An arginine on a β-strand, offering both a charged side chain and backbone hydrogen-bonding groups, was the most distinctive residue of this site on the bacterial ribonuclease P protein component. The binder was a nanobody, and numbering ran sequentially along each chain. All structures and effects on binding here were a model's predictions, and none was measured.

Target: MNPLKGNKKIDFLFEKGVRFSSEFVRCVFLKQETDELFYVVSVPKKSFPRAVDRNKIKRRLREILRKNDGVFKKNGFGWYMIIYTHSSFVDFDLLDKDVCSLFKK

Starting nanobody: QVQLVESGGGSVQAGGSLRLSCAASGNTSSILLTGWFRQAPGKEREGVAALFSIYGIPYYADSVKGRFTVSLDNAKNTVYLQMNSLKPEDTALYYCAAEGPRHVVTQNPFSGFDYWGQGTQVTVSA

The two are predicted to dock like this:
Amino acid sequence: MNPLKGNKKIDFLFEKGVRFSSEFVRCVFLKQETDELFYVVSVPKKSFPRAVDRNKIKRRLREILRKNDGVFKKNGFGWYMIIYTHSSFVDFDLLDKDVCSLFKK
Amino acid sequence: QVQLVESGGGSVQAGGSLRLSCAASGNTSSILLTGWFRQAPGKEREGVAALFSIYGIPYYADSVKGRFTVSLDNAKNTVYLQMNSLKPEDTALYYCAAEGPRHVVTQNPFSGFDYWGQGTQVTVSA
């Protein structure tokens, strides 16, 4: 799973992407003609003013993404943005299950 | 748990401007998507503008693009809708809305809103 880089890609993702929401995260996905997954994780400063707290959540999300790339491959190849939308820390196992539920209907 | 209160509505002549405000209170820290909707008498409610606040990325309905601007003041938890070059067709009850906790799968930026204000009237005369 590769990092998604570039501000133009982020803008395009919000303009054209499909939004998936769950209890603790938001996902925006834009299909690309590729066989790779590209990702960016984000934690809002409003909810977590301290960088150490944001980096802790980002690290957990990246771990969850790496261990569950099969879930994302089944949904589609392309660009993924994962946004933490909860106002407090969540137990790792709950966050993992929540991320894996993003593409269920 | 989230309350939204609109203000700034009123009557103006065509070509005029109005600025709507939406003050949010309650548990607002996890809200990333806010929006403005409007409903004219006898018509369905329609999306006007939405804002992904974390990146400051707006989305506009085609009918208002170039005339309306949505923005956020994080310190005041207030979302604004600046409406310029108003037309009689813009006459409607305007609602502020915020995303809710429910699961959503959509390409439509005007979906997934569960919290709503009571609305503020905008009337544009010829």

That arginine was the target's R19. CDR3 ran along its strand, with binder T106 and V104 pairing backbone to backbone with target R19 and S21, while binder E99 formed a salt bridge with target R26. CDR2 covered the target's I10, F14, P44 and M81. Each candidate was built on, and compared with, the best design so far, called the template.

I54V made the nanobody less likely to bind, by the model. This CDR2 isoleucine had rested against target P44, and with valine no reliable complex emerged. Valine is one carbon shorter, so reach may have mattered.

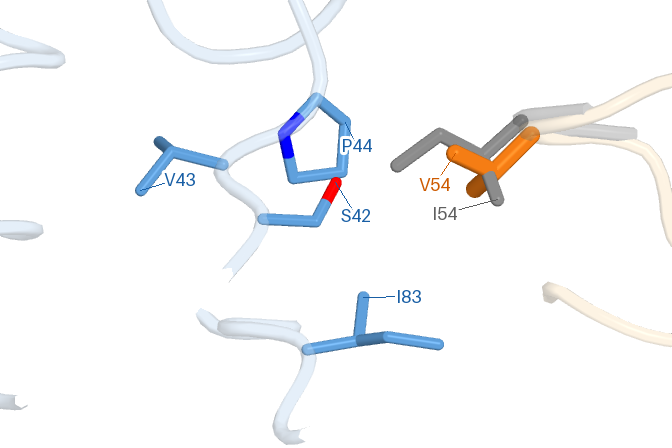
I54V near target S42, V43, P44 and I83, with the old side chain gray, the new one orange and target residues blue. The close-ups each come from a single predicted structure, whose polar contacts are dashed; the text follows the consensus of the predictions, so the two can differ.

L32P+I54K+T106P was predicted to be far less likely to bind, with no dependable placement. Binder L32 and I54 had made nonpolar contacts with target I83 and P44, and T106 had paired with the target strand. Lysine brought charge to a greasy spot and proline lacks a backbone NH, so any of the replacements could have hurt.

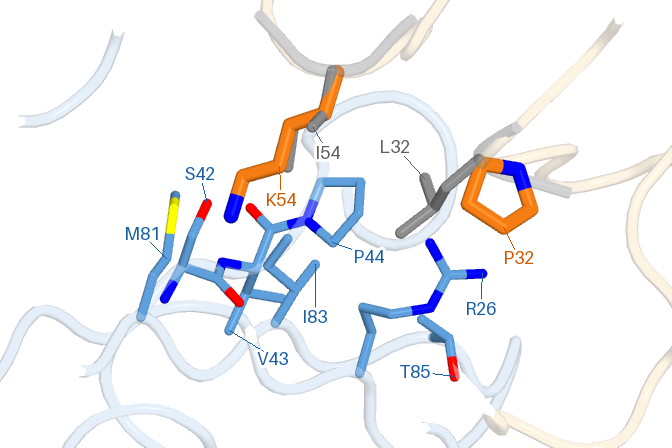
I54K and L32P, laid onto the earlier pose, near target R26, P44 and I83.

S30P+L32A+S111D lowered the modelled likelihood of binding. In CDR1, proline gained contacts around target P44, S47 and T85, but alanine gave up leucine's hold on target I83. In CDR3, D111 kept the backbone hydrogen bond to target R19. The lost bulk at 32 was a plausible but unisolated cause.

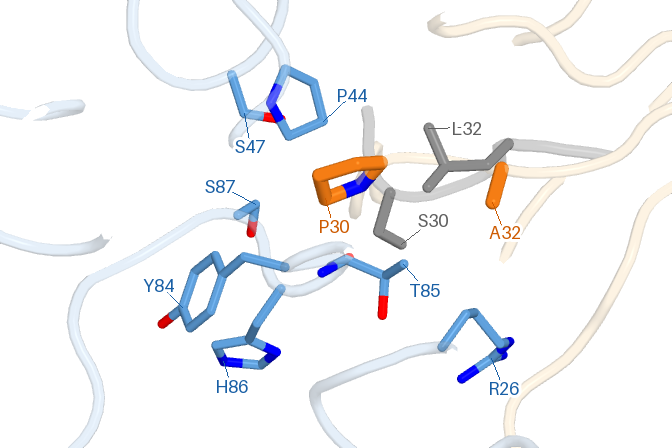
S30P and L32A near target R26, P44, S47 and T85.

With F52P+P101Y, the model judged binding much less likely and could not settle on a complex. Binder F52 had lain against target F14, while P101 only grazed target S22. Moving prolines into CDR2 and out of CDR3 could have reshaped both loops.

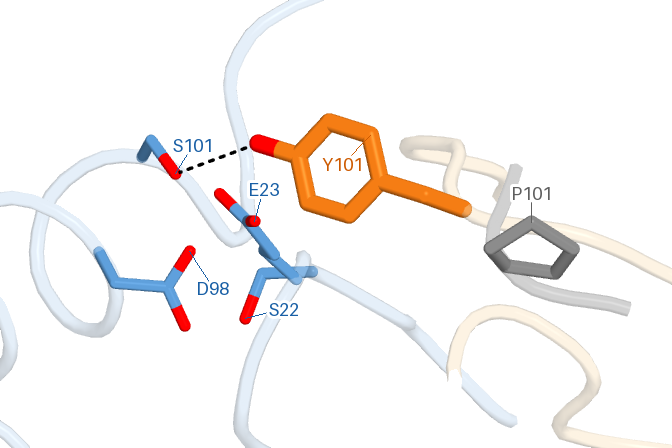
P101Y near target S22, E23, D98 and S101.

F52L alone was also far less likely to bind, by the model. Leucine kept the position hydrophobic but removed the ring that had met target F14, and in this template no trustworthy pose remained.

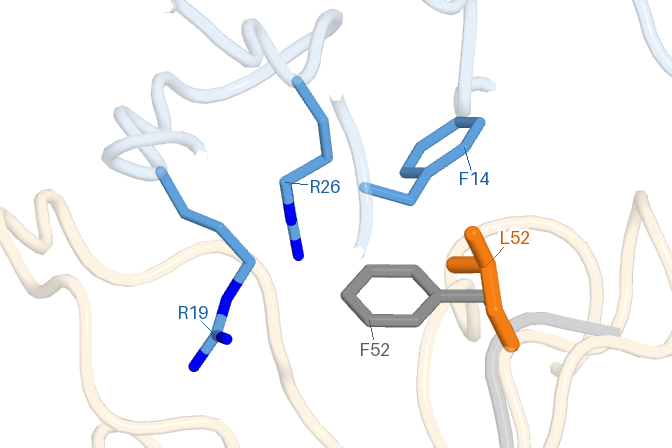
F52L near target F14, R19 and R26.

G100H sharply reduced the predicted chance of binding and left the placement uncertain. This CDR3 glycine had no steady contact with the target, so the contacts did not explain the result.

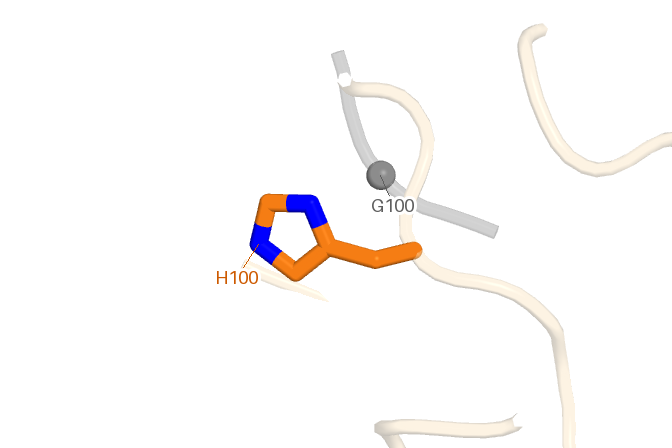
G100H, with no target residue close enough to draw.

F52E came out much less likely to bind in the model, again without a credible complex. A carboxylate was probably a poor substitute for a nonpolar ring beside target F14.

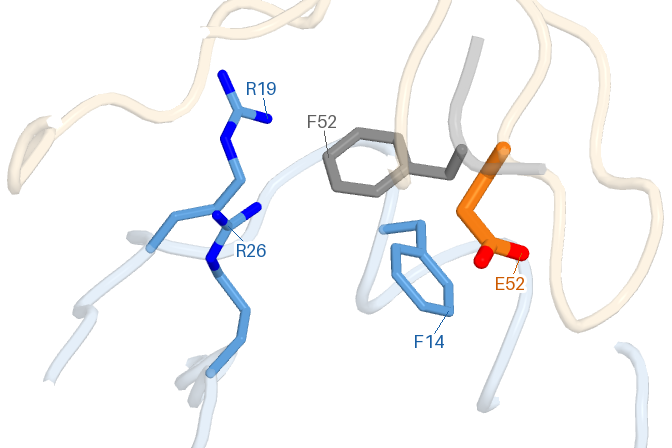
F52E near target F14, R19 and R26.

N108G was more likely to bind, by the model, and became the template. The CDR3 asparagine had only brushed target R19, whereas glycine hydrogen-bonded to it through the backbone. Binder T106 gained a further bond to that arginine and Y59 bonded to the backbone of target D11 and E15, though H103 lost its bond to target K104. Glycine's flexibility perhaps let the loop settle closer.

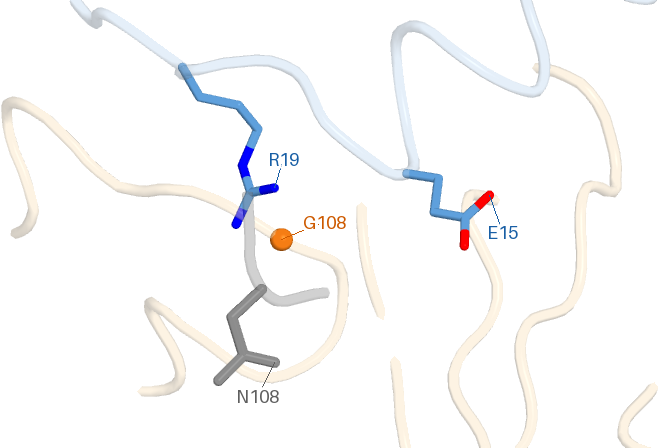
N108G near target E15 and R19, with the old binder laid onto the new pose.

S29D+E99Q+P101S left predicted binding far less likely, with no reliable pose. Binder S29 and P101 had been peripheral, but E99 by now bridged both R19 and R26 of the target. Glutamine's lack of charge was the natural suspect, although this candidate did not isolate it.

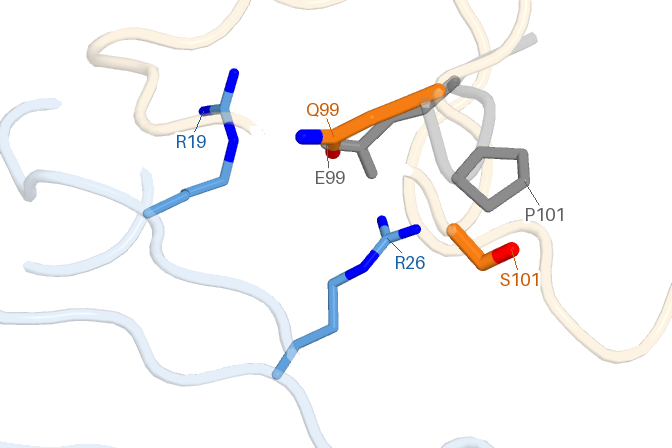
E99Q and P101S near target R19 and R26.

L32I+F52L raised the modelled likelihood of binding and was carried forward. Isoleucine kept leucine's contacts with target R26 and I83, and L52 stayed on target F14 while leaving R19. Binder L33 now reached target F14 as Y55 and I57 withdrew from it, and I54 spread onto target S42 and V43. F52L had fared badly alone, so its effect seemed to depend on L32I, the inherited N108G, or both.

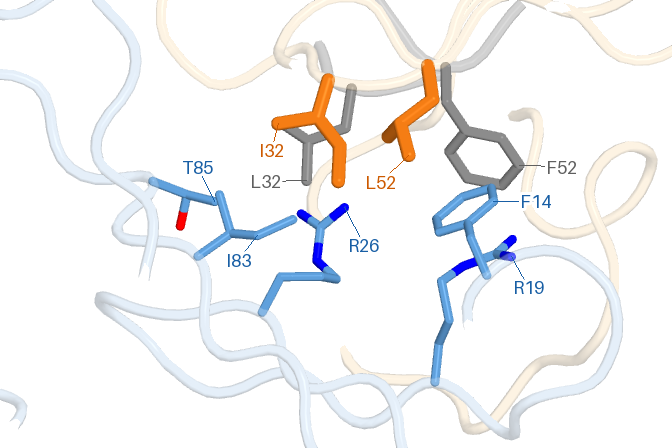
L32I and F52L near target F14, R19, R26 and I83.

For Y55F+E99N+G108S, binding was computed to be much less likely, and no convincing complex formed. Phenylalanine removed the hydroxyl that could bond to target S42, asparagine removed the charge facing the arginines, and serine restricted the backbone at 108. Their shares could not be separated.

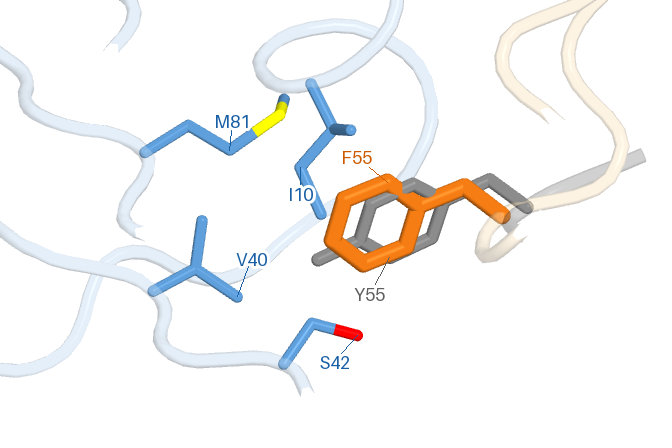
Y55F near target I10, V40, S42 and M81.

I54V+E99K+S111T was far less likely to bind, according to the model, which could not place it reliably. Valine shortened a side chain spanning target S42 to P44 and I83, and lysine put a positive charge where glutamate had met the arginines. Both looked riskier than threonine at 111, where the bond to target R19 used the backbone.

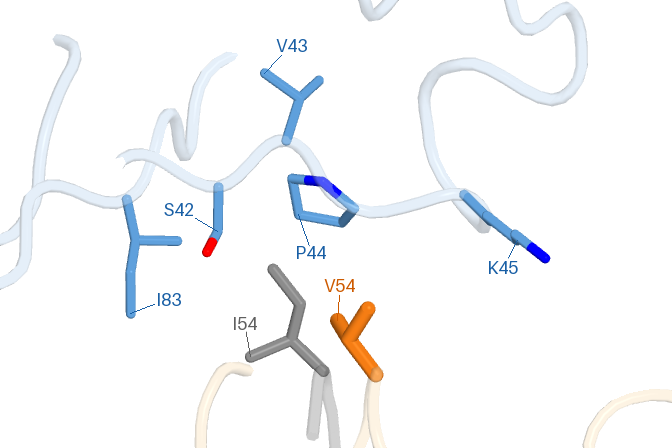
I54V, laid onto the earlier pose, near target S42, V43, P44 and I83.

The model rated I57N+G100R+H103G less likely to bind. Binder N57 gained a hydrogen bond to target D11 but lost isoleucine's contact with target I10, and R100 stayed marginal. G103 gave up histidine's bond to target S21, and binder Y55 lost its bond to target S42. The new bonds apparently did not offset the losses.

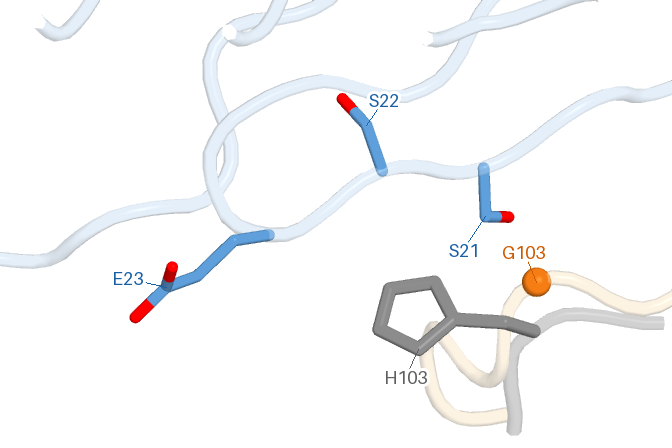
H103G near target S21, S22 and E23.

E99Y on its own made binding much less likely in the prediction. Tyrosine lay against target R19 and R26 and hydrogen-bonded to target S21, but the salt bridges were gone. This was the clearest evidence that the position needed negative charge more than contact area.

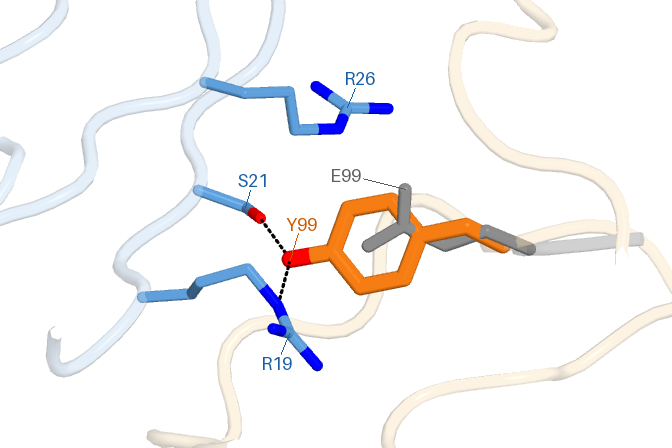
E99Y near target R19, S21 and R26.

Y55P+E99L brought a steep fall in the modelled chance of binding, with no dependable pose. Proline removed the ring that had covered target I10 and M81, along with the bond to target S42, and leucine could not pair with the arginines.

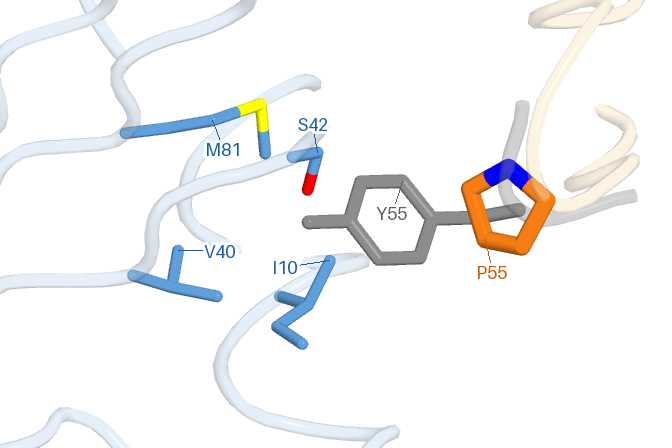
Y55P, laid onto the earlier pose, near target I10, V40, S42 and M81.

L52R+I54S was much less likely to bind, by the model, and its placement was unresolved. Both CDR2 residues had covered nonpolar target surface, at F14 and around P44 and I83, which probably suited neither a charge nor a small hydroxyl.

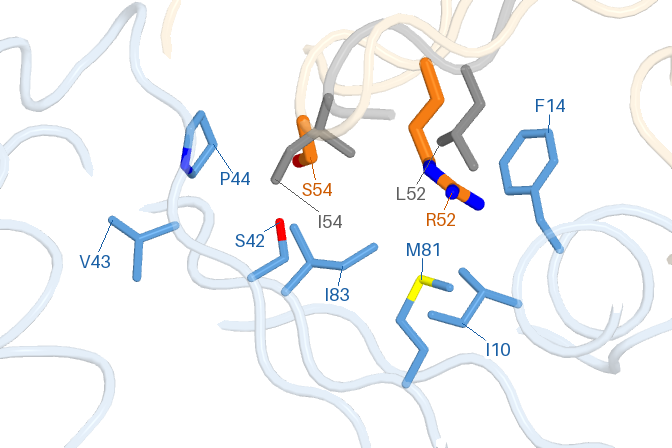
I54S and L52R near target F14, P44, M81 and I83.

With Y59N+E99W+T106D, predicted binding became far less likely. Binder N59 still touched target F14 but lost tyrosine's bonds to target D11. W99 lay against the arginines without salt bridges, and D106 no longer paired with the backbone of target R19. Several anchors thus went at once.

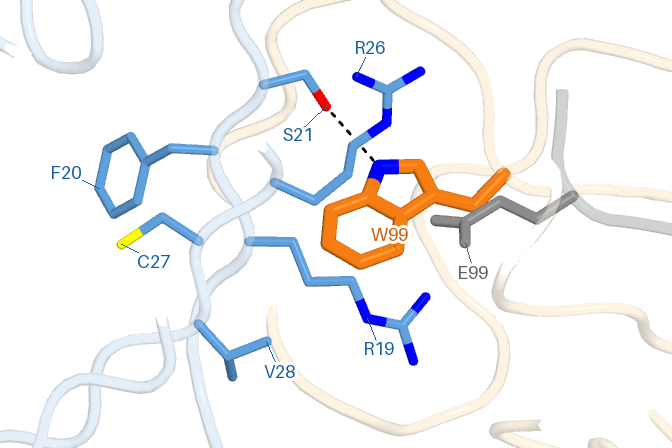
E99W near target R19, S21, R26 and V28.

S111T was about as likely to bind as the template, by the model, and was not kept. Threonine retained the backbone bond to target R19 and added another, while binder H103 lost its hold on target S21. The gain and loss may have cancelled.

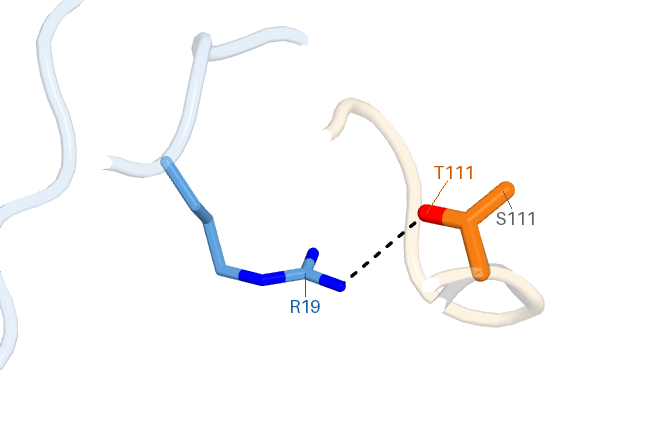
S111T beside target R19.

G100H+V105P+T106V made the nanobody more likely to bind, by the model, and was adopted. Binder P105 kept valine's contact with target F20. V106 preserved the backbone pairing with target R19, trading threonine's extra hydrogen bond for packing. H100 made no steady contact, while binder P101 settled against target R26 and H103 left target S21 and S22. Proline may have stiffened the loop and valine suits strands, but neither was tested alone. G100H, costly by itself earlier, was tolerated in this setting.

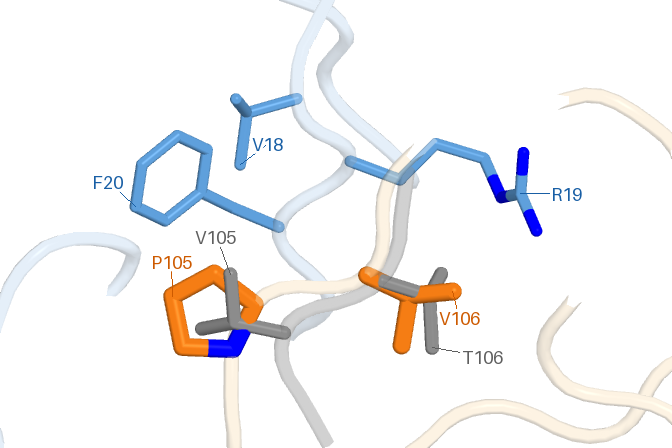
T106V and V105P near target V18, R19 and F20.

The best design overall carried L32I+F52L+G100H+V105P+T106V+N108G. The model gave it a confident interface and rated it far more likely to bind than the starting nanobody.

Final nanobody: QVQLVESGGGSVQAGGSLRLSCAASGNTSSIILTGWFRQAPGKEREGVAALLSIYGIPYYADSVKGRFTVSLDNAKNTVYLQMNSLKPEDTALYYCAAEHPRHVPVQGPFSGFDYWGQGTQVTVSA

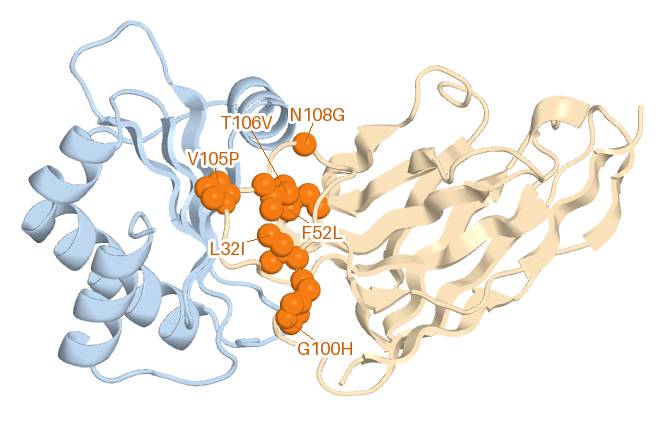
The whole final complex, with the target pale blue, the binder pale orange and side chains that differ from the start as orange spheres.

The predictions favored glutamate at binder position 99, facing target R19 and R26; every candidate that replaced it fared far worse. They also favored a CDR3 that met target R19 through its backbone at 106, 108 and 111, with valine or threonine at 106, glycine at 108 and a compact nonpolar residue at 105 against target F20.

On the rest of the site, the model preferred hydrophobic side chains at binder 32 against target I83, at 52 against target F14, and at 54, where isoleucine reached target P44. The better designs kept tyrosines at 55 and 59, which combined packing with hydrogen bonds to target S42 and D11. The predictions argued against charge at 52, shorter or polar residues at 54, and disruption of the strand pairing at 106. They also cautioned against judging a replacement from one template, since F52L and G100H each lost alone yet appeared in the best design.